# Mutating a minibinder against bacterial TsaE

A phenylalanine on a loop, just ahead of a β-strand, was the landmark of the site studied here on the bacterial tRNA threonylcarbamoyladenosine biosynthesis protein TsaE. The binder was a miniprotein of 91 residues. All structures and binding effects described here were inferred by computation, not observed in experiments.

Target sequence: MFSTVTQNPEATKQVGKNLGQNLSPGSIVALTGELGSGKTTLVQGIGQGLRIESLIKSPSFVIINEYDGPLPLYHFDLYRLNNAEEILCLGYEEYFYEKRGVVVIEWAKKIKDFLPKEYLEINLKIVDLSKRKISGQAHGVRYREVFEEMGRLFCSC

Starting binder: MNFEEIKRFLRQFANSGGEDITIRRLADVPIKAKNEEEARKALEKMLEKIEKELAKVMEDLPGYEIEFTLQVVKDSKGNYKLVLSIRLKKK

Folding the sequences together gives this model.
């Protein structure tokens, strides 16, 4: 398990950048946390780590954004998903299993039963106005090295 | 949903130097789409509207190409939905 407290949005983005630098084709990152906890800020950082030069936003009307780059980013924002089965209509399996890029999912609990056995879970909690607690848990062995590298960079012992 | 929000987003992406993005969303088919034929009629109406709205974006962004697809899908409860994908790509 990985855990750190960030002091401001730029620190949250830096955590995302370091995470993105350690991801590979077919990586799946599931984000959880309440509205305003910094999930999209973290995704912006992940995009920087993947060398995505495009503006990353999560407008409420879009469910999937595909950002091109050296390692493409498939950003899911499930906030407005009415039920988990709607993800089937969107063809999510192509993104999860063809190993072309990195999948990052905001509000991932909405499709918990559709998540693969192996994924990286990241929870964000609001500590105060500017501070966020970022906690990571690896599901399966695939993300062990990512988890160890993040622990070295952001020790919270 | 509101095409003005979609157009604003695409313009913002292009103006920020973005080169290639695809967005996907769901839309409900009208209440009277009880079968595939009615769903296809809803598709045709939506295609015409999308083409008109995206033409306005294309006029503002001559260095970009816009492609879209609109698919009719049936969910697990038997309801028809429209899936819209829009790709904006720098020439």
């Amino acid at each position: 398990m990985f855990s750190t407290v960030t002091q401001n949005p730029e620190a949250t983005k830096q955590v995302g950048k370091n995470l993105g630098q350690n991801l590979s084709p077919g990586s799946i990152v599931a984000l959880t946390g309440e509205l305003g906890s910094g999930k999209t800020t973290l995704v912006q950082g992940i995009g920087q780590g993947l060398r995505i030069e495009s503006l990353i936003k999560s407008p409420s009307f879009v469910i999937i954004n595909e950002y091109d780059g050296p390692l493409p980013l498939y950003h899911f924002d499930l906030y407005r998903l009415n039920n988990a089965e709607e993800i089937l209509c969107l063809g999510y399996e192509e993104y999860f299993y063809e190993k072309r890029g990195v999948v990052v999912i905001e509000w991932a609990k909405k499709i918990k039963d559709f998540l693969p056995k192996e994924y990286l879970e990241i929870n964000l909690k609001i500590v105060d106005l500017s501070k966020r607690k970022i906690s990571g848990q690896a599901h399966g062995v695939r993300y062990r090295e990512v988890f160890e590298e993040m622990g070295r960079l952001f020790c919270s012992c | 949903m509101n095409f003005e929000e979609i157009k604003r987003f695409l313009r913002q992406f292009a103006n920020s130097g973005g080169e290639d993005i695809t967005i996907r969303r769901l839309a409900d088919v009208p209440i009277k789409a009880k079968n595939e034929e009615e769903a296809r009629k809803a598709l045709e109406k939506m295609l015409e509207k999308i083409e008109k709205e995206l033409a306005k974006v294309m006029e503002d962004l001559p260095g970009y190409e816009i492609e879209f697809t609109l698919q009719v899908v049936k969910d697990s409860k038997g309801n028809y939905k429209l899936v819209l994908s829009i790709r904006l790509k720098k020439k």

In the starting model, that phenylalanine, target F61, lay against E5, I6 and F9 of the binder's first helix. The binder's first strand paired with the target's strand through backbone hydrogen bonds, from T22 to target E66 and from R24 to target I63 and I64. Binder K81 formed a salt bridge with target E86.

Each mutant was made from the working design, the best binder up to that point, and compared with it.

## I23V

I23V was expected to weaken binding greatly. In the binder's first strand, I23 had rested against target V62, whereas the mutant could not be placed reliably. Valine keeps the branching that suits a strand but is a carbon smaller, which may have loosened the packing in this background. I23 stayed.

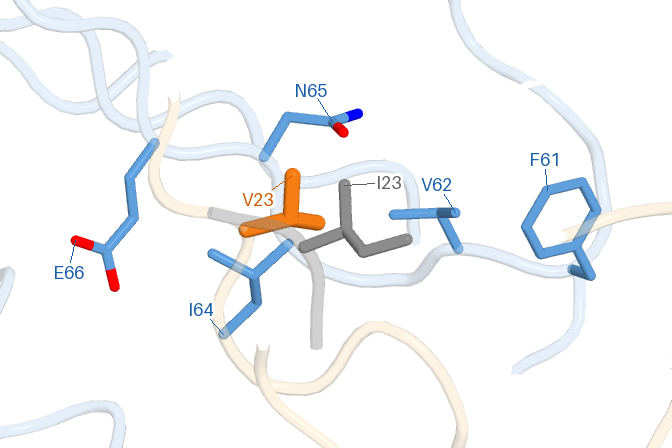
I23V overlaid on the earlier pose, with the old side chain in gray, the new one in orange and target F61, V62, I64, N65 and E66 in blue. Each close-up shows one of several predicted models, with close polar atoms joined by dashes; only those that persist from model to model count as bonds in the text.

## E5P

Under E5P, interaction with the target was predicted to be strongly disfavoured. Binder E5 had leaned on target F61, and no dependable complex emerged with proline. Proline lacks the backbone NH used in helical hydrogen bonding, so it may have disturbed the first helix besides removing the glutamate's contact.

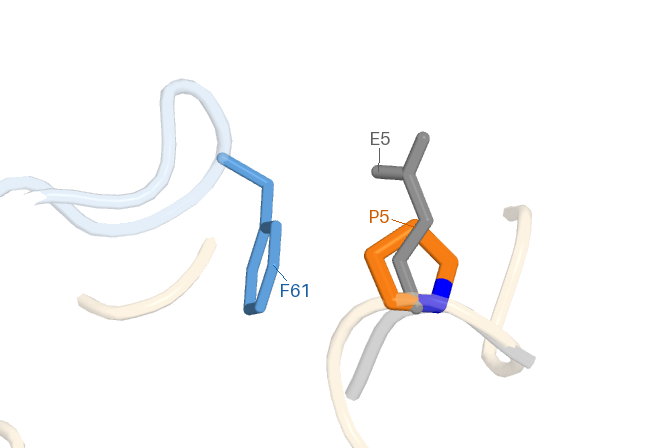
E5P overlaid on the earlier pose, beside target F61.

## F13Q

In silico, the F13Q mutant's affinity fell far below that of the working design. From the binder's first helix, F13 had contacted target S54 and Y67, but the mutant's position was uncertain. A flexible, polar amide was probably a poor substitute for a flat ring beside a tyrosine.

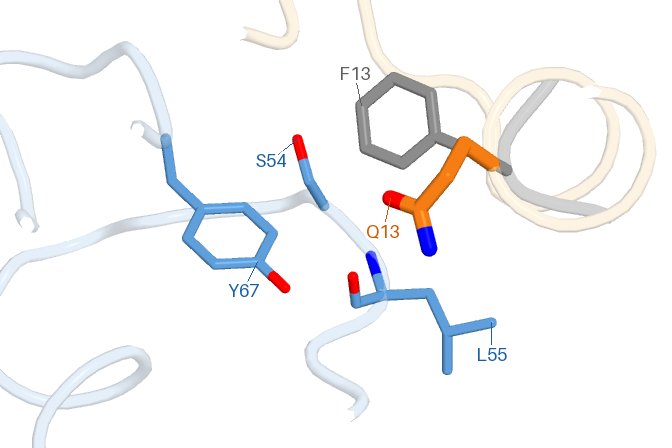
F13Q superimposed on the earlier pose, with target S54, L55 and Y67.

## F13L

F13L was also expected to weaken binding severely. Leucine preserved the hydrophobic character of the side chain that had met target S54 and Y67, yet yielded no convincing arrangement. This suggested that the ring's size and shape mattered, and binder F13 was retained.

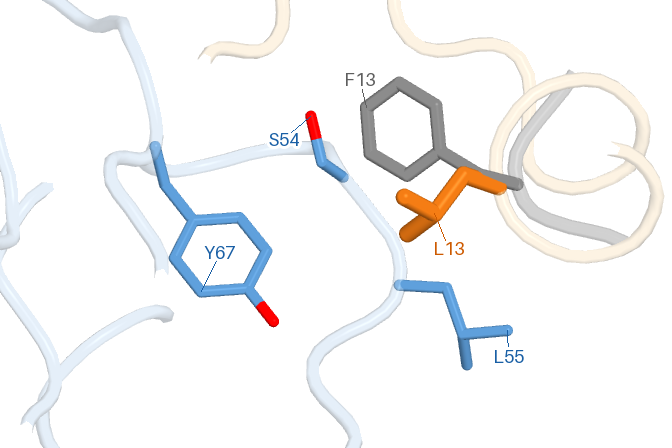
F13L superimposed on the earlier pose, with target S54, L55 and Y67.

## V73G

With V73G, the modelled interaction was favoured. V73, in the binder's second strand, had pressed against target C89. Glycine hardly reached that cysteine, but binder K81 now packed against it, so removing the valine may have let a neighbour fit better. This mutant became the working design.

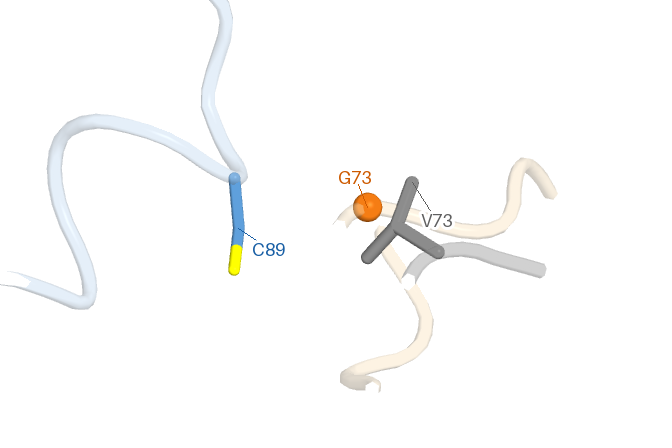
V73G beside target C89.

## R25S

The R25S mutant's computed affinity improved over the working design. In the binder's first strand, arginine had lain against target F61, whereas serine hydrogen-bonded to that residue's backbone. A short polar residue plausibly suited this close approach between the chains.

The helix contacts shifted too. Binder N2 met target F61, E5 hydrogen-bonded to target S60, and F9 reached target K57, while I6 and F9 left target F61 and S16 drew away from target L55. The gain therefore need not have come from the serine's bond alone. R25S was carried forward with V73G.

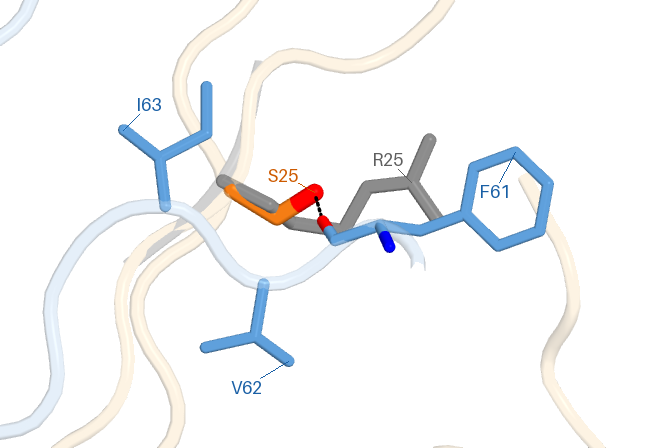
R25S with target F61, V62 and I63.

## R24F

R24F was expected to weaken binding. Phenylalanine preserved the strand's backbone pairing with target I63 and I64, and packed against target I64 and E66. However, the arginine's hydrogen bonds to target Y95 and the backbone of target L90 disappeared, as did binder L26's contact with target E86. The ring apparently could not repay the lost polar bonds, and R24 stayed.

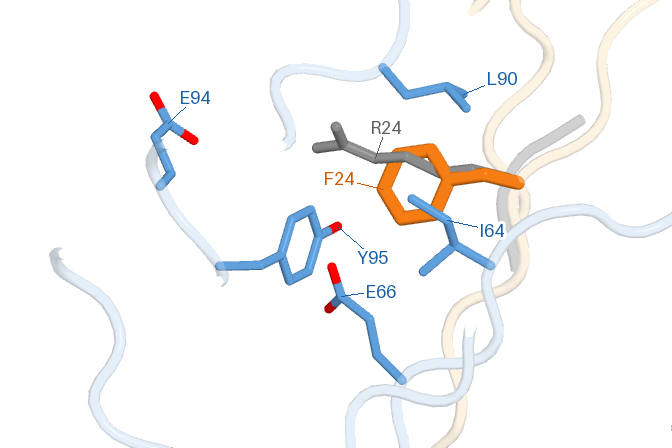
R24F among target I64, E66, L90, E94 and Y95.

## S76I

Under S76I, the predicted interaction was essentially unaffected. S76, in a binder loop, had only grazed target E85, and isoleucine made fuller contact. A hydrophobic group probably had little to gain beside a charged glutamate. The mutation was not kept.

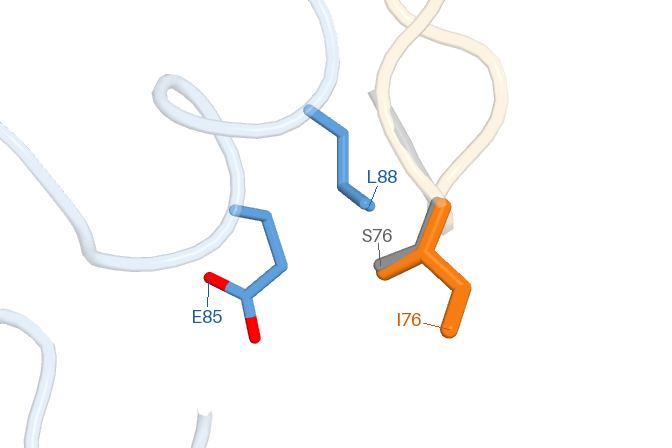
S76I near target E85 and L88.

## F13S

In silico, the F13S mutant's affinity declined steeply. Without the ring that had touched target S54 and Y67, the binder again had no trustworthy placement. Serine, glutamine and leucine differ in size and polarity, so their shared result pointed to a need for the aromatic side chain.

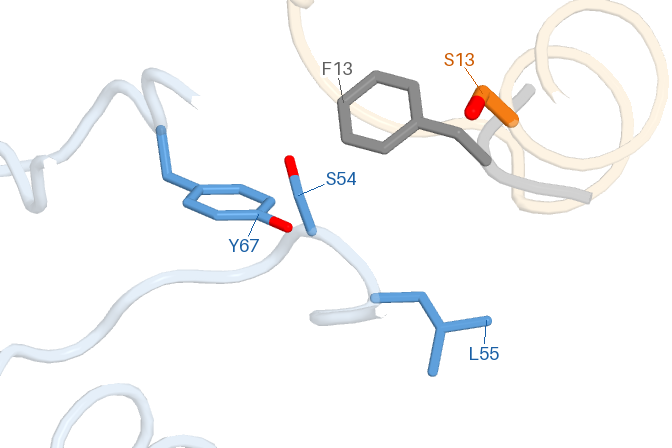
F13S with target S54, L55 and Y67.

## I6L

I6L was expected to leave binding about as it was. In the binder's first helix, I6 had just brushed target V62. Leucine reached target F61, as did binder I23 and S25, but binder N2 lost that contact and binder D28 approached the similarly negative target E86. These changes may have cancelled out, and I6 stayed.

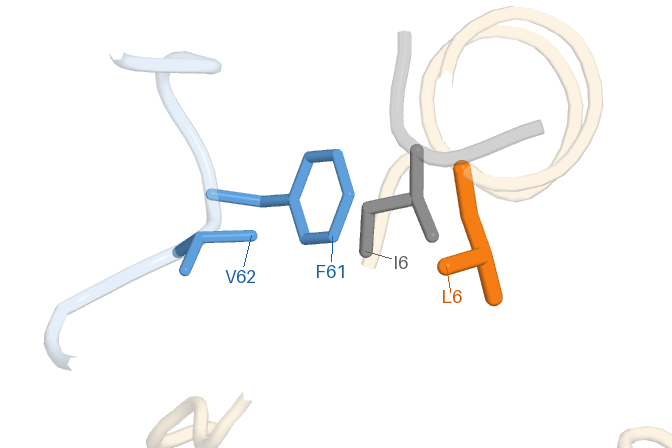
I6L beside target F61 and V62.

## F9H

With F9H, the modelled interaction was neither clearly favoured nor disfavoured. Histidine kept this helix position's contacts with target K57 and P59, touched target V62 and hydrogen-bonded to target N65. Elsewhere, binder R24 gained a salt bridge to target E94, while E5 lost its hydrogen bond to target S60. The added contacts brought no evident benefit, perhaps because polar groups must shed water to pair. F9 was retained.

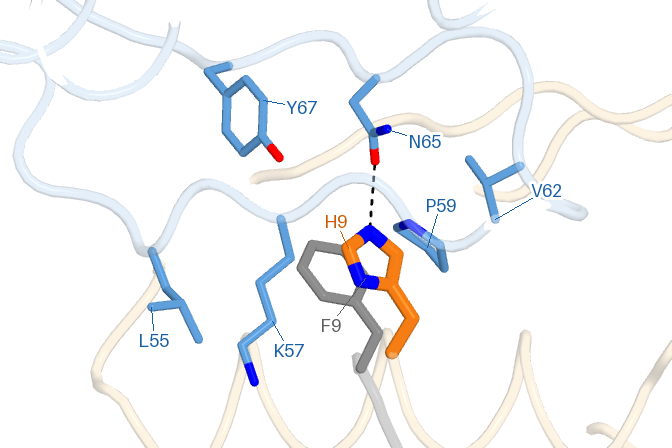
F9H among target L55, K57, P59, V62, N65 and Y67.

## E5T

The E5T mutant's computed affinity dropped far below that of the working design. Binder E5 had touched and hydrogen-bonded to target S60, and the mutant gave no reliable complex. Threonine, like proline, is shorter than glutamate and less suited to a helix, so either reach or helix stability could have been responsible.

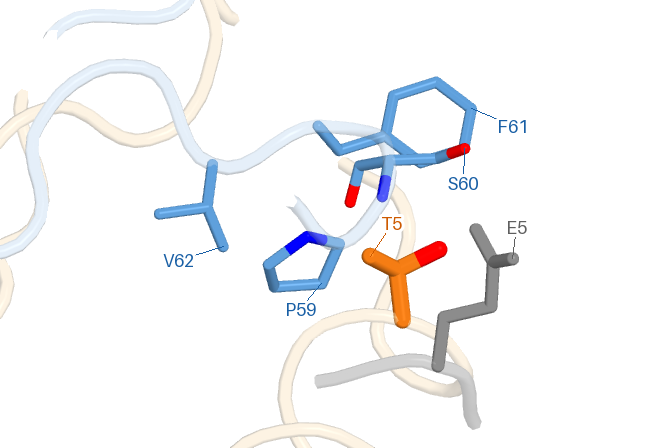
E5T overlaid on the earlier pose, with target P59, S60, F61 and V62.

## R24A+S25G

R24A+S25G was expected to weaken binding greatly. These binder strand residues had hydrogen-bonded to target F61, I63, I64, L90 and Y95, and the mutant's binding mode was unresolved. Alanine removed the arginine's reach, and glycine may have made the strand too flexible, but their effects could not be separated. Neither was kept.

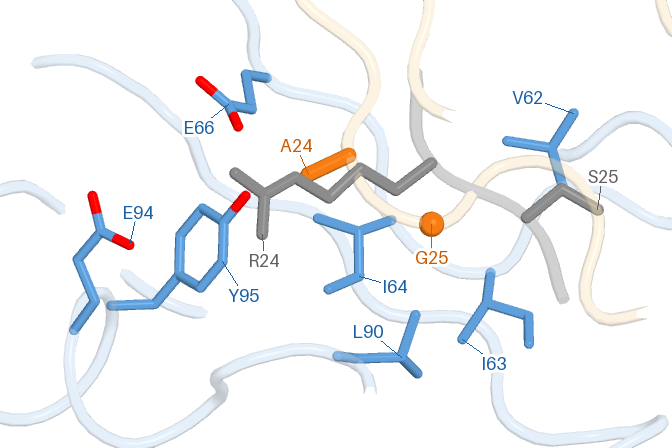
R24A+S25G overlaid on the earlier pose, with target residues including I63, I64, L90 and Y95.

## S16L

Under S16L, interaction was predicted to be heavily disfavoured. Serine, in the binder's first helix, had scarcely touched target L55. Leucine packed against it, but binder F13 lost target Y67, F9 lost target K57, and I6 replaced N2 against target F61. The extra bulk seemed to have pushed the helix off more valuable contacts.

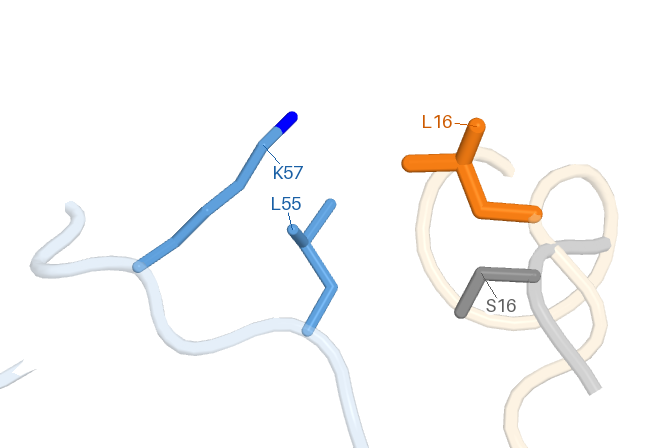
S16L beside target L55 and K57.

## L26W

In silico, the L26W mutant's affinity declined relative to the working design. At this strand position, tryptophan contacted target I63, E86 and L90, just as leucine had. Some packing was gained elsewhere, but binder N2 left target F61 and E5 lost its hydrogen bond to target S60. The large ring may have shifted the binder, though the local contacts did not explain the decline. L26 stayed.

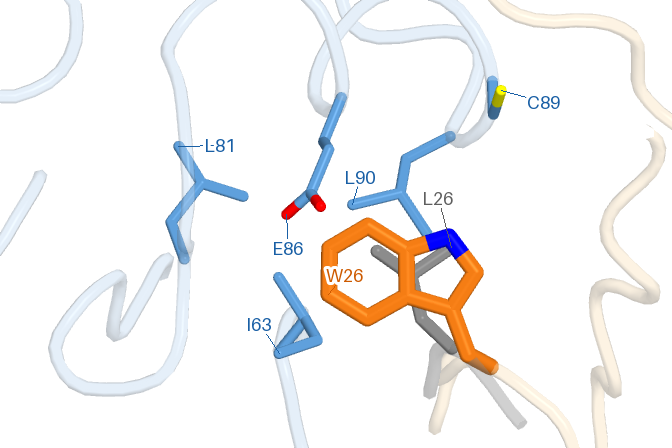
L26W among target I63, L81, E86, C89 and L90.

## S16A

S16A was expected to leave binding roughly unchanged. Alanine made fuller contact with target L55 than serine had, without the losses seen with leucine, although binder D28 moved near the like-charged target E86. The position appeared to tolerate small side chains, and S16 was retained.

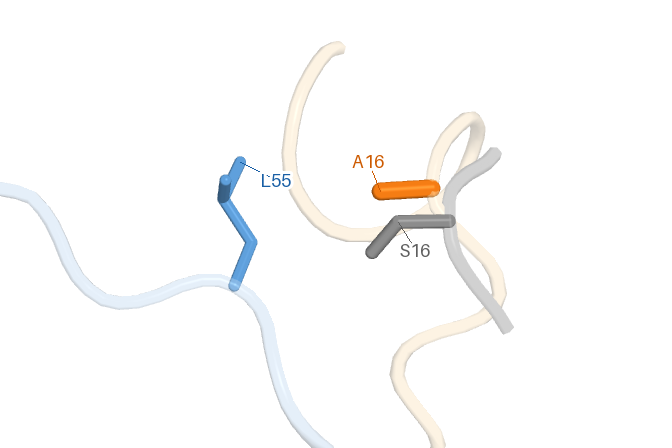
S16A beside target L55.

## N2I+I23V

With N2I+I23V, the predicted interaction was favoured. In the binder's first helix, isoleucine took over asparagine's contact with target F61, while in the strand, valine maintained the contact with target V62. Binder E5 lost its hydrogen bond to target S60, suggesting that bond was dispensable.

A hydrophobic side chain may have suited the target's ring better than an amide, but N2I was never tested alone. I23V alone had been very damaging in the starting model, so its effect apparently depended on the surrounding sequence. Both mutations were kept.

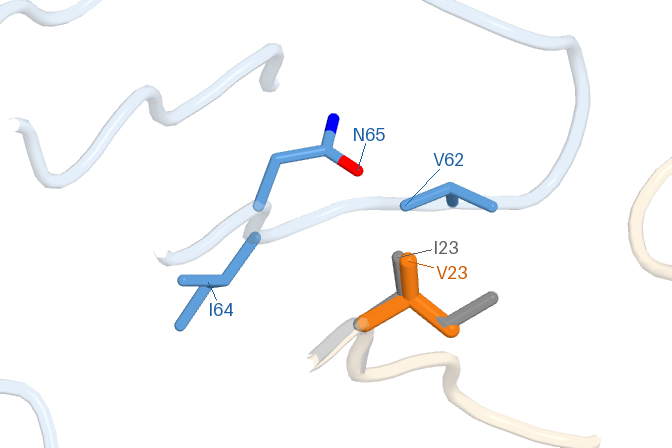
I23V with target V62, I64 and N65.

## The final design and what the target favoured

The best design overall was N2I+I23V+R25S+V73G. It had a confidently modelled interface and was predicted to bind far better than the start.

Final binder: MIFEEIKRFLRQFANSGGEDITVRSLADVPIKAKNEEEARKALEKMLEKIEKELAKVMEDLPGYEIEFTLQVGKDSKGNYKLVLSIRLKKK

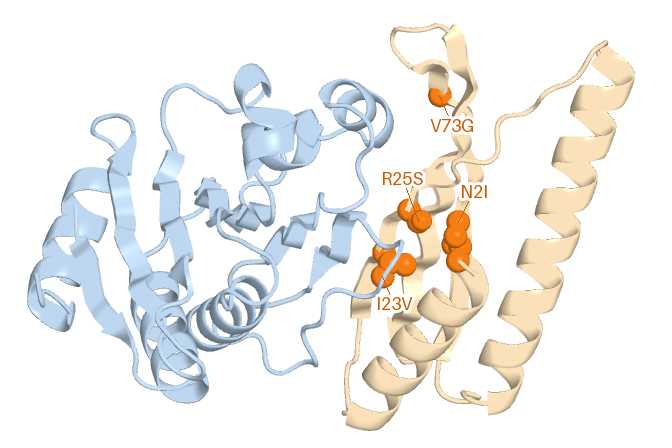
The whole final complex, with the target in pale blue, the binder in pale orange and the side chains that differ from the start as orange spheres.

The predictions favoured a binder strand paired through T22 and R24 with target I63, I64 and E66. Along it, they preferred arginine at 24 for hydrogen bonds to target L90 and Y95, serine at 25 against the backbone of target F61, and leucine over tryptophan at 26. Binder position 23 held a branched hydrophobic residue against target V62, with valine acceptable only in the later combination.

On the binder's helix, they favoured phenylalanine at 13 against target Y67, glutamate at 5 and a small residue at 16. Position 9 accepted phenylalanine or histidine, and the best design placed isoleucine at 2 against target F61. Near target C89, glycine was preferred to valine at binder position 73, with binder K81 touching the cysteine and pairing with target E86.

The predictions argued against losing the ring at binder position 13, placing proline or threonine at 5, stripping 24 and 25 together, and adding bulk at 16 or 26.